The target was a lysozyme inhibitor LprI-like N-terminal domain-containing protein from Sphingomonadaceae.

Target sequence (possibly one domain of the protein): MSLMLMLAAVSVSPDCKNTSVQAELNDCAHSEFLKADRALNAQWKTTLRLFRERSPDDEARLRAAQRAWLTFRDAECEARWPFDLGVSLDKMLHINCLTNLTIERTEMLAELAKDI

Starting nanobody, numbered sequentially along the chain: QVQLVESGGGLVQAGGSLRLSCAASGFDFEFSTFYWYRQAPGKEREWVAAIRISIDVMRYADSVKGRFTISRDNAKNTVYLQMNSLKPEDTAVYYCNVYYTEVGSIGEGYWGQGTQVTVSA

In silico complex, binder last:
Amino acid sequence: MSLMLMLAAVSVSPDCKNTSVQAELNDCAHSEFLKADRALNAQWKTTLRLFRERSPDDEARLRAAQRAWLTFRDAECEARWPFDLGVSLDKMLHINCLTNLTIERTEMLAELAKDI
Amino acid sequence: QVQLVESGGGLVQAGGSLRLSCAASGFDFEFSTFYWYRQAPGKEREWVAAIRISIDVMRYADSVKGRFTISRDNAKNTVYLQMNSLKPEDTAVYYCNVYYTEVGSIGEGYWGQGTQVTVSA
């Protein structure tokens, strides 16, 4: 790996609250998505365990619901802002859409766990 | 563990065709986005094509539109890159890259080891 590649990797650390550079905003949006995905994962483990403890059928139904939700999330955000491989505002908006739906799903799973 | 294995590279004359394969394992294939990238000697890695599996949406770099087709076989957990009308400037190592989300897993990028494509004039 070249020295230039190593320096570029070290220097890429945007100030997400003060940047107006689209590439940095897209990196910031990706970082926020990863946070939301981690939170979903943690909540999913808790909620799934509780459903599995009730029965294998309850676990299977929750897994089916989650798969349907993932397809919905991907389709909804594609419809609003088609995913883009470049640096664009639409790519940021697509990622933000994914993040918002992921946060909402985490809240729904948390409510399910509380009702048990 | 996540694995990506590229194959199908080789030497071909200009105007010829190759099909690259990316066999995947260790994650939920259905909720993944696959990318093909390529890197020629002395150049930066560039993206070539992408597919979001769950909704069957494909995107291509302008330099390959109409010549390359990305596709998948869910039963084999494999993504393909059909490369037609090959040109010497397509000579590169081609890499498969995936970002995936399983219910309850972190979406991170994984890279294959690459497969060499050489197009002779």

All structures and binding outcomes described here were predicted by computation, and none came from an assay.

Given Val103Glu, the first candidate was expected to bind about as well as the starting design. In the binder's CDR3, Val103 had rested against the target's Trp44 and Gln66. Glutamate traded that packing for a backbone-mediated hydrogen bond to Trp44, but its charge found no salt-bridge partner. The start remained the working design.

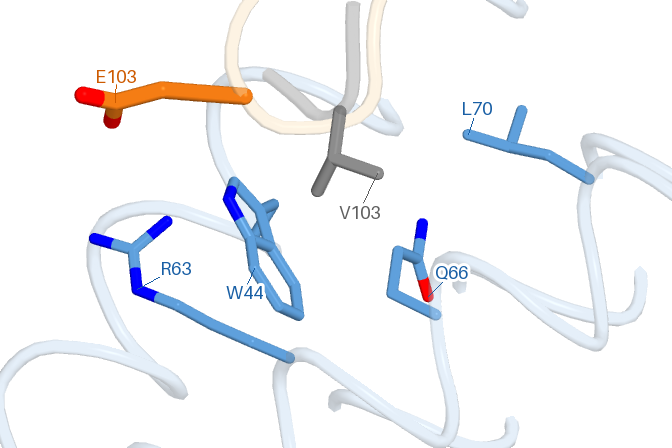
Val103Glu is shown near target Trp44, Arg63, Gln66 and Leu70, with the old side chain gray, the new one orange and the target's residues blue. Each close-up shows one of several predicted models, with close polar atoms joined by dashes; the description keeps to bonds found in a majority of the models.

With Ser54Thr, modelled binding held steady. Ser54, in CDR2, had hydrogen-bonded to the target's Asp74. Threonine retains a hydroxyl and could in principle do the same, but the candidate could not be placed reliably enough to tell. Serine stayed.

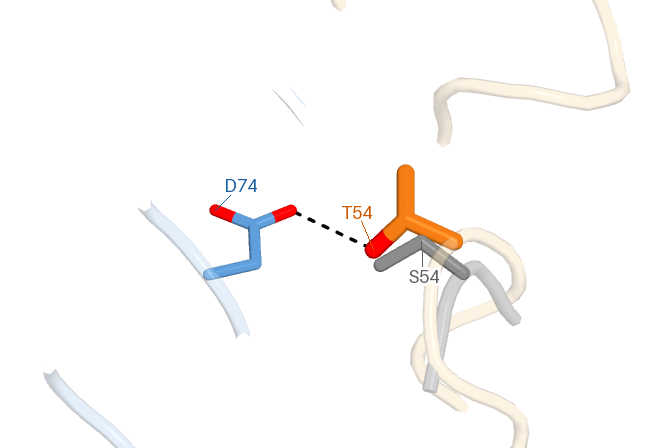
Ser54Thr is shown beside target Asp74.

Evaluating Thr101Ile suggested poorer binding. Thr101, in CDR3, had only grazed the target's Phe33, Asp37, Leu70 and Arg73. A larger, wholly nonpolar side chain may have suited this partly charged patch less well, although the candidate's position on the target was too uncertain to show a cause. The edit was dropped.

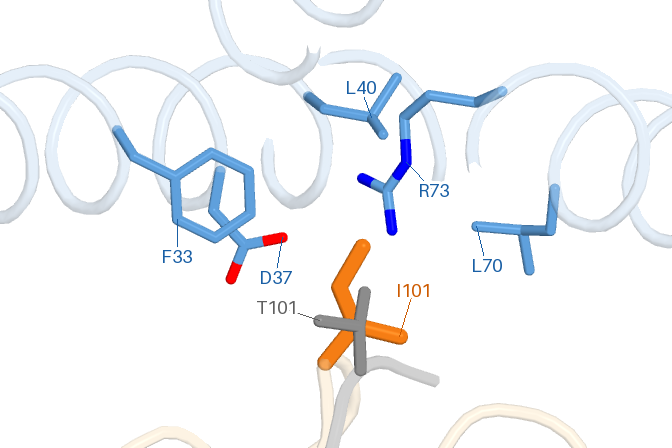
Thr101Ile is laid onto the earlier design's pose, near target Phe33, Asp37, Leu70 and Arg73.

The Arg52Thr candidate was predicted to bind more loosely than the working design. Arg52, in CDR2, had lain against the target's Asp74 and Phe83 and hydrogen-bonded to His94. No dependable arrangement emerged for the candidate, but threonine probably lacked the reach for these contacts, and it removed a positive charge from beside an aspartate. Arginine was retained.

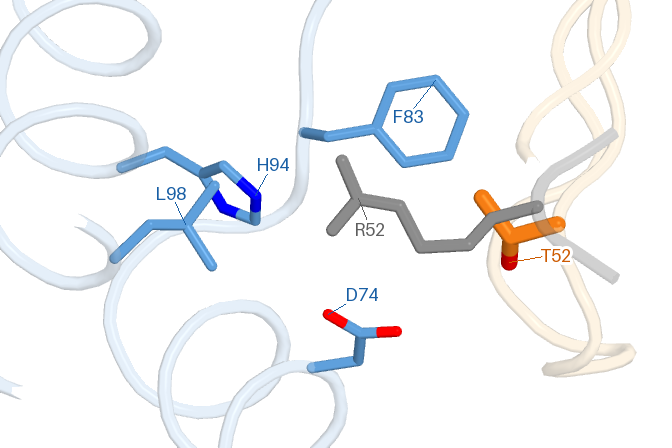
Arg52Thr is laid onto the earlier design's pose, with target Asp74, Phe83 and His94.

Arg52Val/Ile55Thr was classed as lowering predicted affinity and was set aside. Besides removing the arginine, it put a smaller, polar residue in place of CDR2's Ile55, which had packed against the target's Asp74, Ala75 and Glu78. Either edit could have cost contact surface. They came together and the complex was poorly defined, so the loss could not be divided between them.

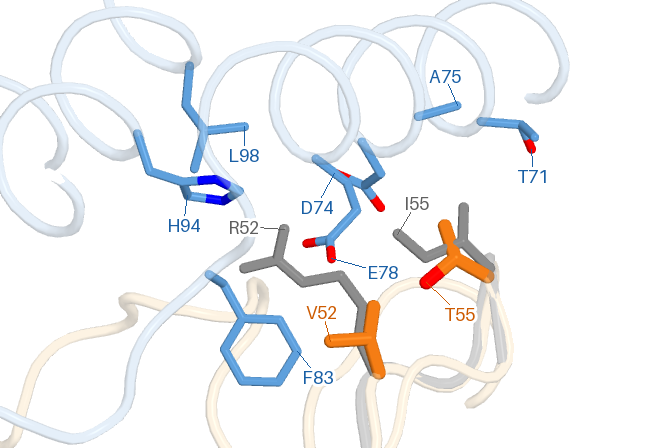
Arg52Val/Ile55Thr is laid onto the earlier design's pose, among target Asp74, Ala75, Glu78, Phe83 and His94.

Given Ser54Arg, binding was expected to fall short of the working design. An arginine near the target's Asp74 might seem an attractive replacement for serine's hydrogen bond, but the model offered no trustworthy placement. Since threonine had been tolerated, the position plausibly preferred a small hydroxyl-bearing residue to a long cation. Ser54 was kept.

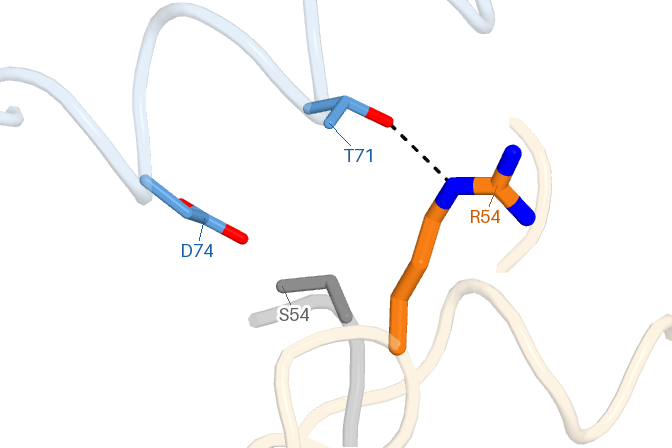
Ser54Arg is shown with target Thr71 and Asp74.

With Val57Leu, computed binding dropped. Val57, in CDR2, had sat against the target's Glu78 and the ring of Phe83. Leucine is similarly hydrophobic but longer and branched farther from the backbone, so it may have fitted this space less well. Its own contacts were unresolved, and valine stayed.

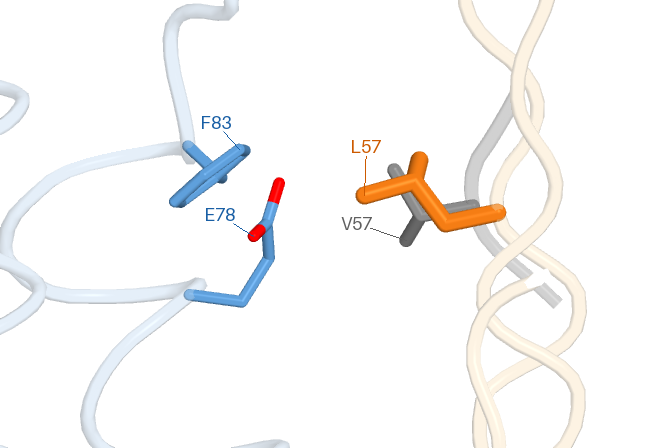
Val57Leu is shown beside target Glu78 and Phe83.

The prediction for Ser105Lys suggested unchanged binding. Ser105, in CDR3, had brushed the target's Asp37 and Asn41. Lysine gained a hydrogen bond to Asn41 involving the backbone, but formed no salt bridge with Asp37. The added charge brought no evident benefit and was not carried forward.

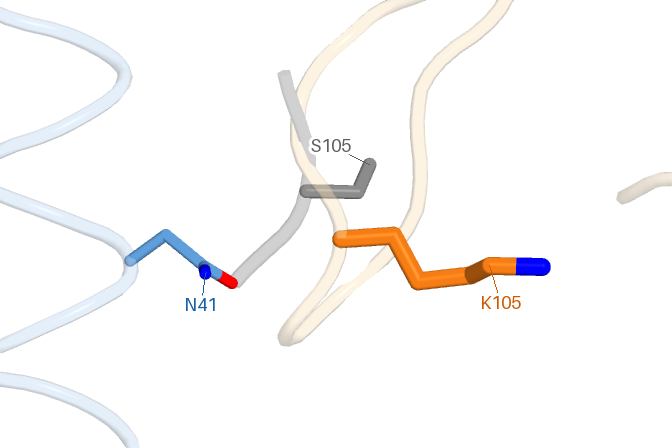
Ser105Lys is shown with target Asn41.

Arg52Ser was computed to be a looser binder and was discarded. Where it would sit was uncertain, but serine, like threonine and valine, is much shorter than arginine. The shared result suggested that this position needed arginine's length, its charged end or both to engage the target's Asp74, Phe83 and His94.

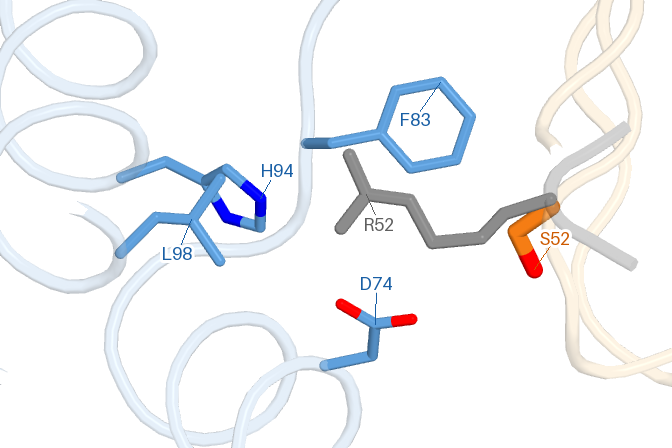
Arg52Ser is laid onto the earlier design's pose, with target Asp74, Phe83 and His94.

Phe31Trp/Val57Tyr was also rated as reducing predicted affinity. Phe31, in CDR1, had packed against the target's Arg67 and Leu70, while Val57 had met Glu78 and Phe83. Both edits added bulk at existing contacts, so crowding was a possible cause, in keeping with Val57Leu. No reliable structure separated their effects, and neither was adopted.

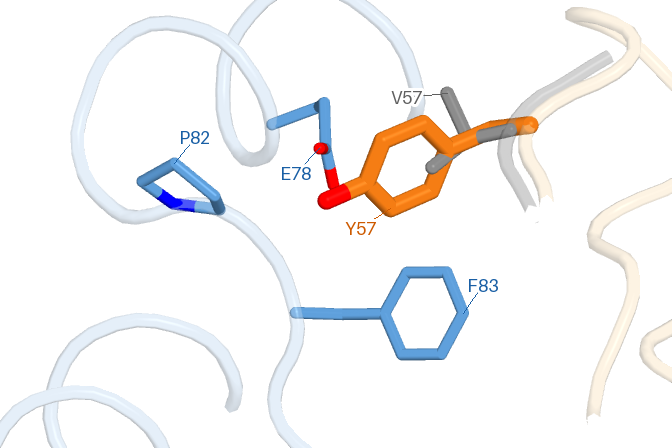
The Val57Tyr edit is laid onto the earlier design's pose, near target Glu78, Pro82 and Phe83.

Given Val103Glu/Ser105Gly, the candidate was expected to surpass the working design. Glu103 kept the packing that valine had made on the target's Trp44 and Gln66, and added packing and salt bridges with Arg63 and Arg67, as well as a backbone-mediated hydrogen bond to Gln66. Gly105 only skimmed Asp37 and Leu40.

Because Val103Glu alone had been neutral, the gain appeared to need the glycine. Its flexibility may have let CDR3 settle so that the carboxylate reached the arginines, although Ser105Gly was not tried alone. The pair became part of the working design.

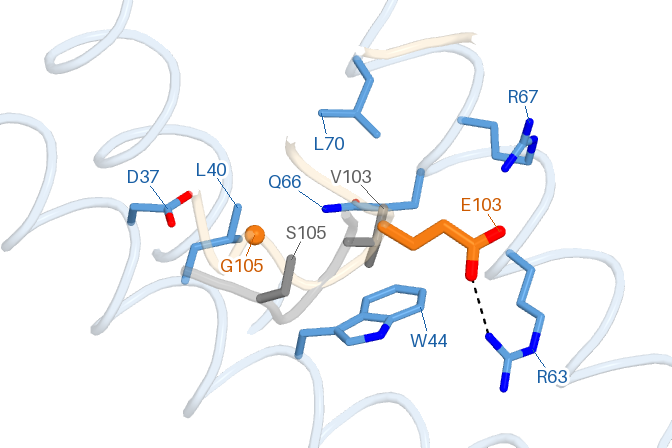
Val103Glu/Ser105Gly is shown with target Asp37, Leu40, Trp44, Arg63, Gln66 and Arg67.

With Ile106Gly, modelled binding rose. Ile106, in CDR3, had packed on the target's Asn41 and made a backbone hydrogen bond to Asp37. Glycine kept that bond, and the neighboring Gly105 gained a backbone hydrogen bond to Asn41. Packing was lost between binder Phe31 and target Thr71, and between binder Glu103 and target Gln66. Removing the side chain apparently let the main chain fit this polar helix face well enough to outweigh those losses, and the edit was carried forward.

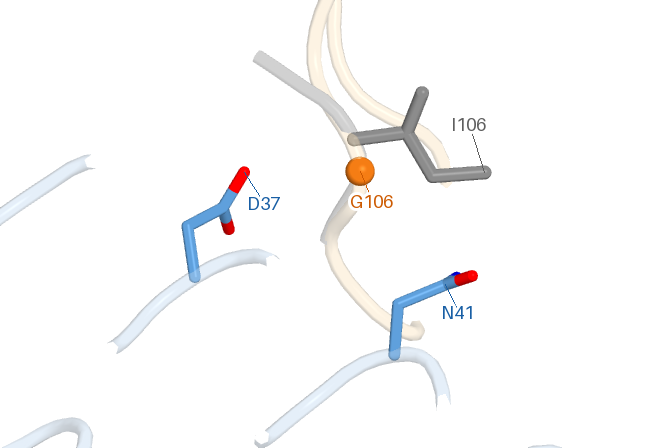
Ile106Gly is shown beside target Asp37 and Asn41.

Evaluating Phe31Met/Tyr35Phe suggested much poorer binding. One edit replaced the ring lying on the target's Arg67 and Leu70 with a flexible chain. The other removed the hydroxyl from Tyr35, a CDR1 residue that touched the target's Leu85. The candidate had no convincing binding mode, so the large loss could not be assigned to either edit, and both were dropped.

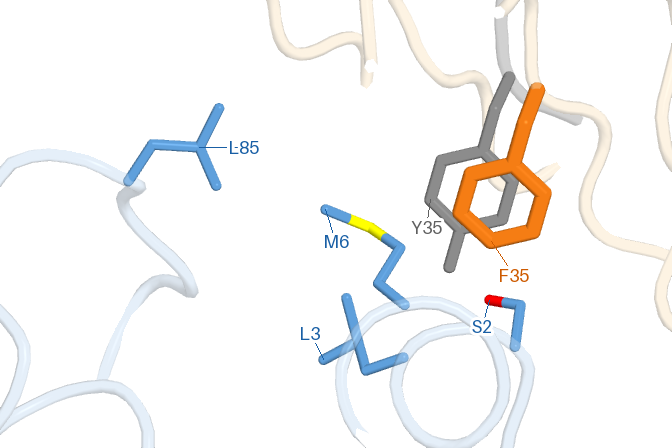
The Tyr35Phe edit is shown with target Ser2, Leu3, Met6 and Leu85.

The Phe31Tyr candidate was predicted to bind less tightly than the working design. Tyrosine still packed on the target's Leu70 but no longer on Arg67, and the salt bridge from binder Asp28 to Arg67 disappeared too. The added hydroxyl seemed to disturb the arrangement around that arginine, so phenylalanine stayed.

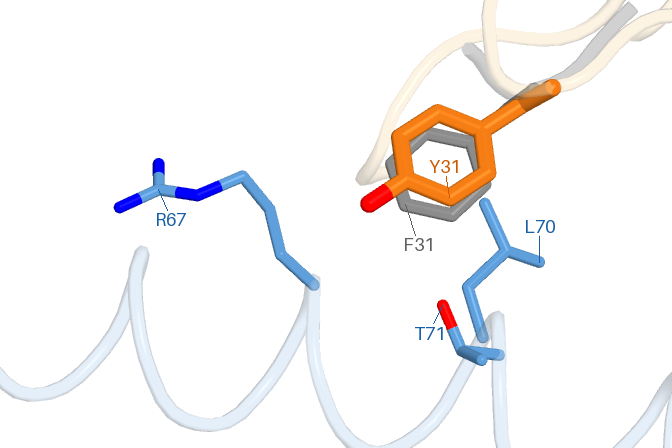
Phe31Tyr is shown with target Arg67, Leu70 and Thr71.

Gly104His was classed as sharply lowering predicted affinity. Gly104, in CDR3, had hydrogen-bonded through its backbone to the target's Asn41, including to that residue's own backbone. Histidine made a hydrogen bond to Asn41 and packed on Asn41 and Trp44, but the glycine's backbone bonds were gone. Binder Glu103 also lost its packing on Trp44, and Gly105 its bond to Asn41. The new side chain probably held the loop away from the helix, and the edit was rejected.

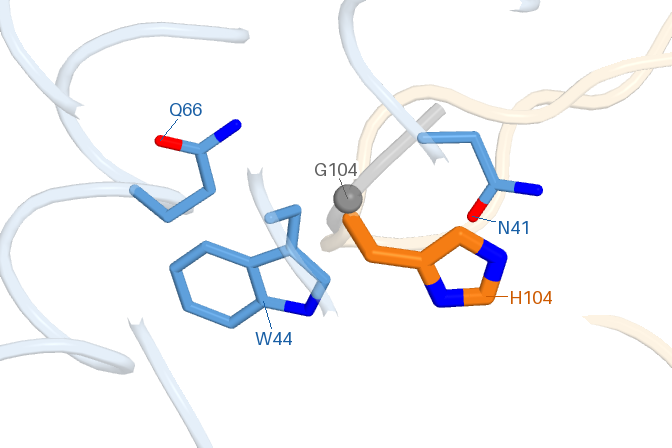
Gly104His is shown with target Asn41, Trp44 and Gln66.

Given Tyr35Val, the candidate was expected to outperform the working design. Tyrosine and valine both packed on the target's Leu85, so the contacts did not explain the gain. A compact aliphatic side chain may simply have been easier to accommodate beside that loop leucine. Val35 entered the working design.

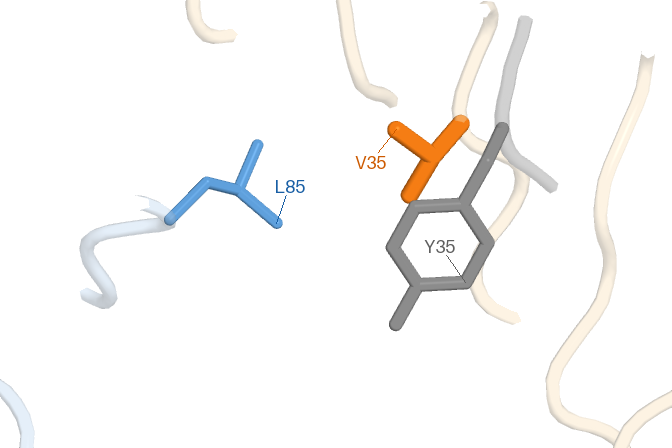
Tyr35Val is shown beside target Leu85.

With Gly105Ser, computed binding fell steeply. Restoring serine reduced a backbone hydrogen bond with the target's Asn41 to a glancing touch, and the binder shifted on the target. Binder Thr101 gained packing on Leu70, but Gly104 lost a backbone bond to Asn41 and Gly106 lost its bond to Asp37. Serine and lysine had been interchangeable in the starting loop, whereas the remodelled loop appeared to depend on glycine's small size or backbone freedom. Gly105 was kept.

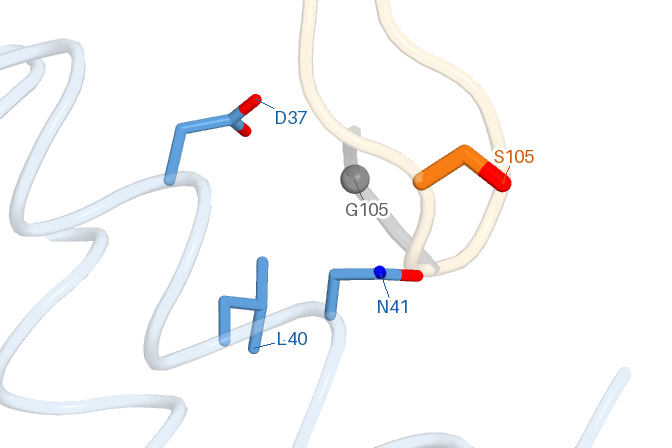
Gly105Ser is shown with target Asp37, Leu40 and Asn41.

The best design overall carried Tyr35Val/Val103Glu/Ser105Gly/Ile106Gly. It was predicted to bind far better than the start, with a confidently modelled interface.

Final sequence: QVQLVESGGGLVQAGGSLRLSCAASGFDFEFSTFVWYRQAPGKEREWVAAIRISIDVMRYADSVKGRFTISRDNAKNTVYLQMNSLKPEDTAVYYCNVYYTEEGGGGEGYWGQGTQVTVSA

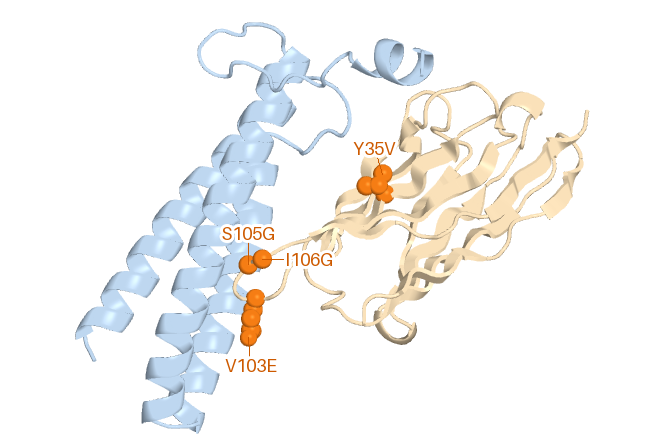
The whole final complex is shown with the target pale blue, the binder pale orange and the side chains that differ from the start as orange spheres.

Against the target helix bearing Asp37 and Asn41, the predictions favored bare backbone. Binder Gly104 and Gly105 hydrogen-bonded to Asn41, and Gly106 and Gly107 to Asp37. Beside that glycine run, they favored a glutamate at binder position 103, which packed on Trp44 and paired with Arg63 and Arg67. In CDR1, Asp28 and Glu30 also formed salt bridges with Arg67, though neither was edited, and the plain ring of Phe31 covered Arg67 and Leu70.

Around the target's Asp74, Glu78 and Phe83, the predictions favored the original CDR2: a long, basic Arg52 reaching His94, a small hydroxyl at position 54 and a compact Val57. Binder Ile55 added packing, and the unedited Arg59 paired with Glu78 and bonded to the backbone of Phe83. The target's Leu85 was met by nonpolar surface from binder Val35, Trp47 and Ala50, with valine preferred to tyrosine at position 35.

The edits to avoid, as modelled, were shortening Arg52, enlarging Val57, and placing tyrosine at binder position 31, arginine at 54 or isoleucine at 101. The costliest single edits put a side chain at position 104 or 105 of the glycine-rich loop, where new contacts did not make up for the backbone hydrogen bonds lost.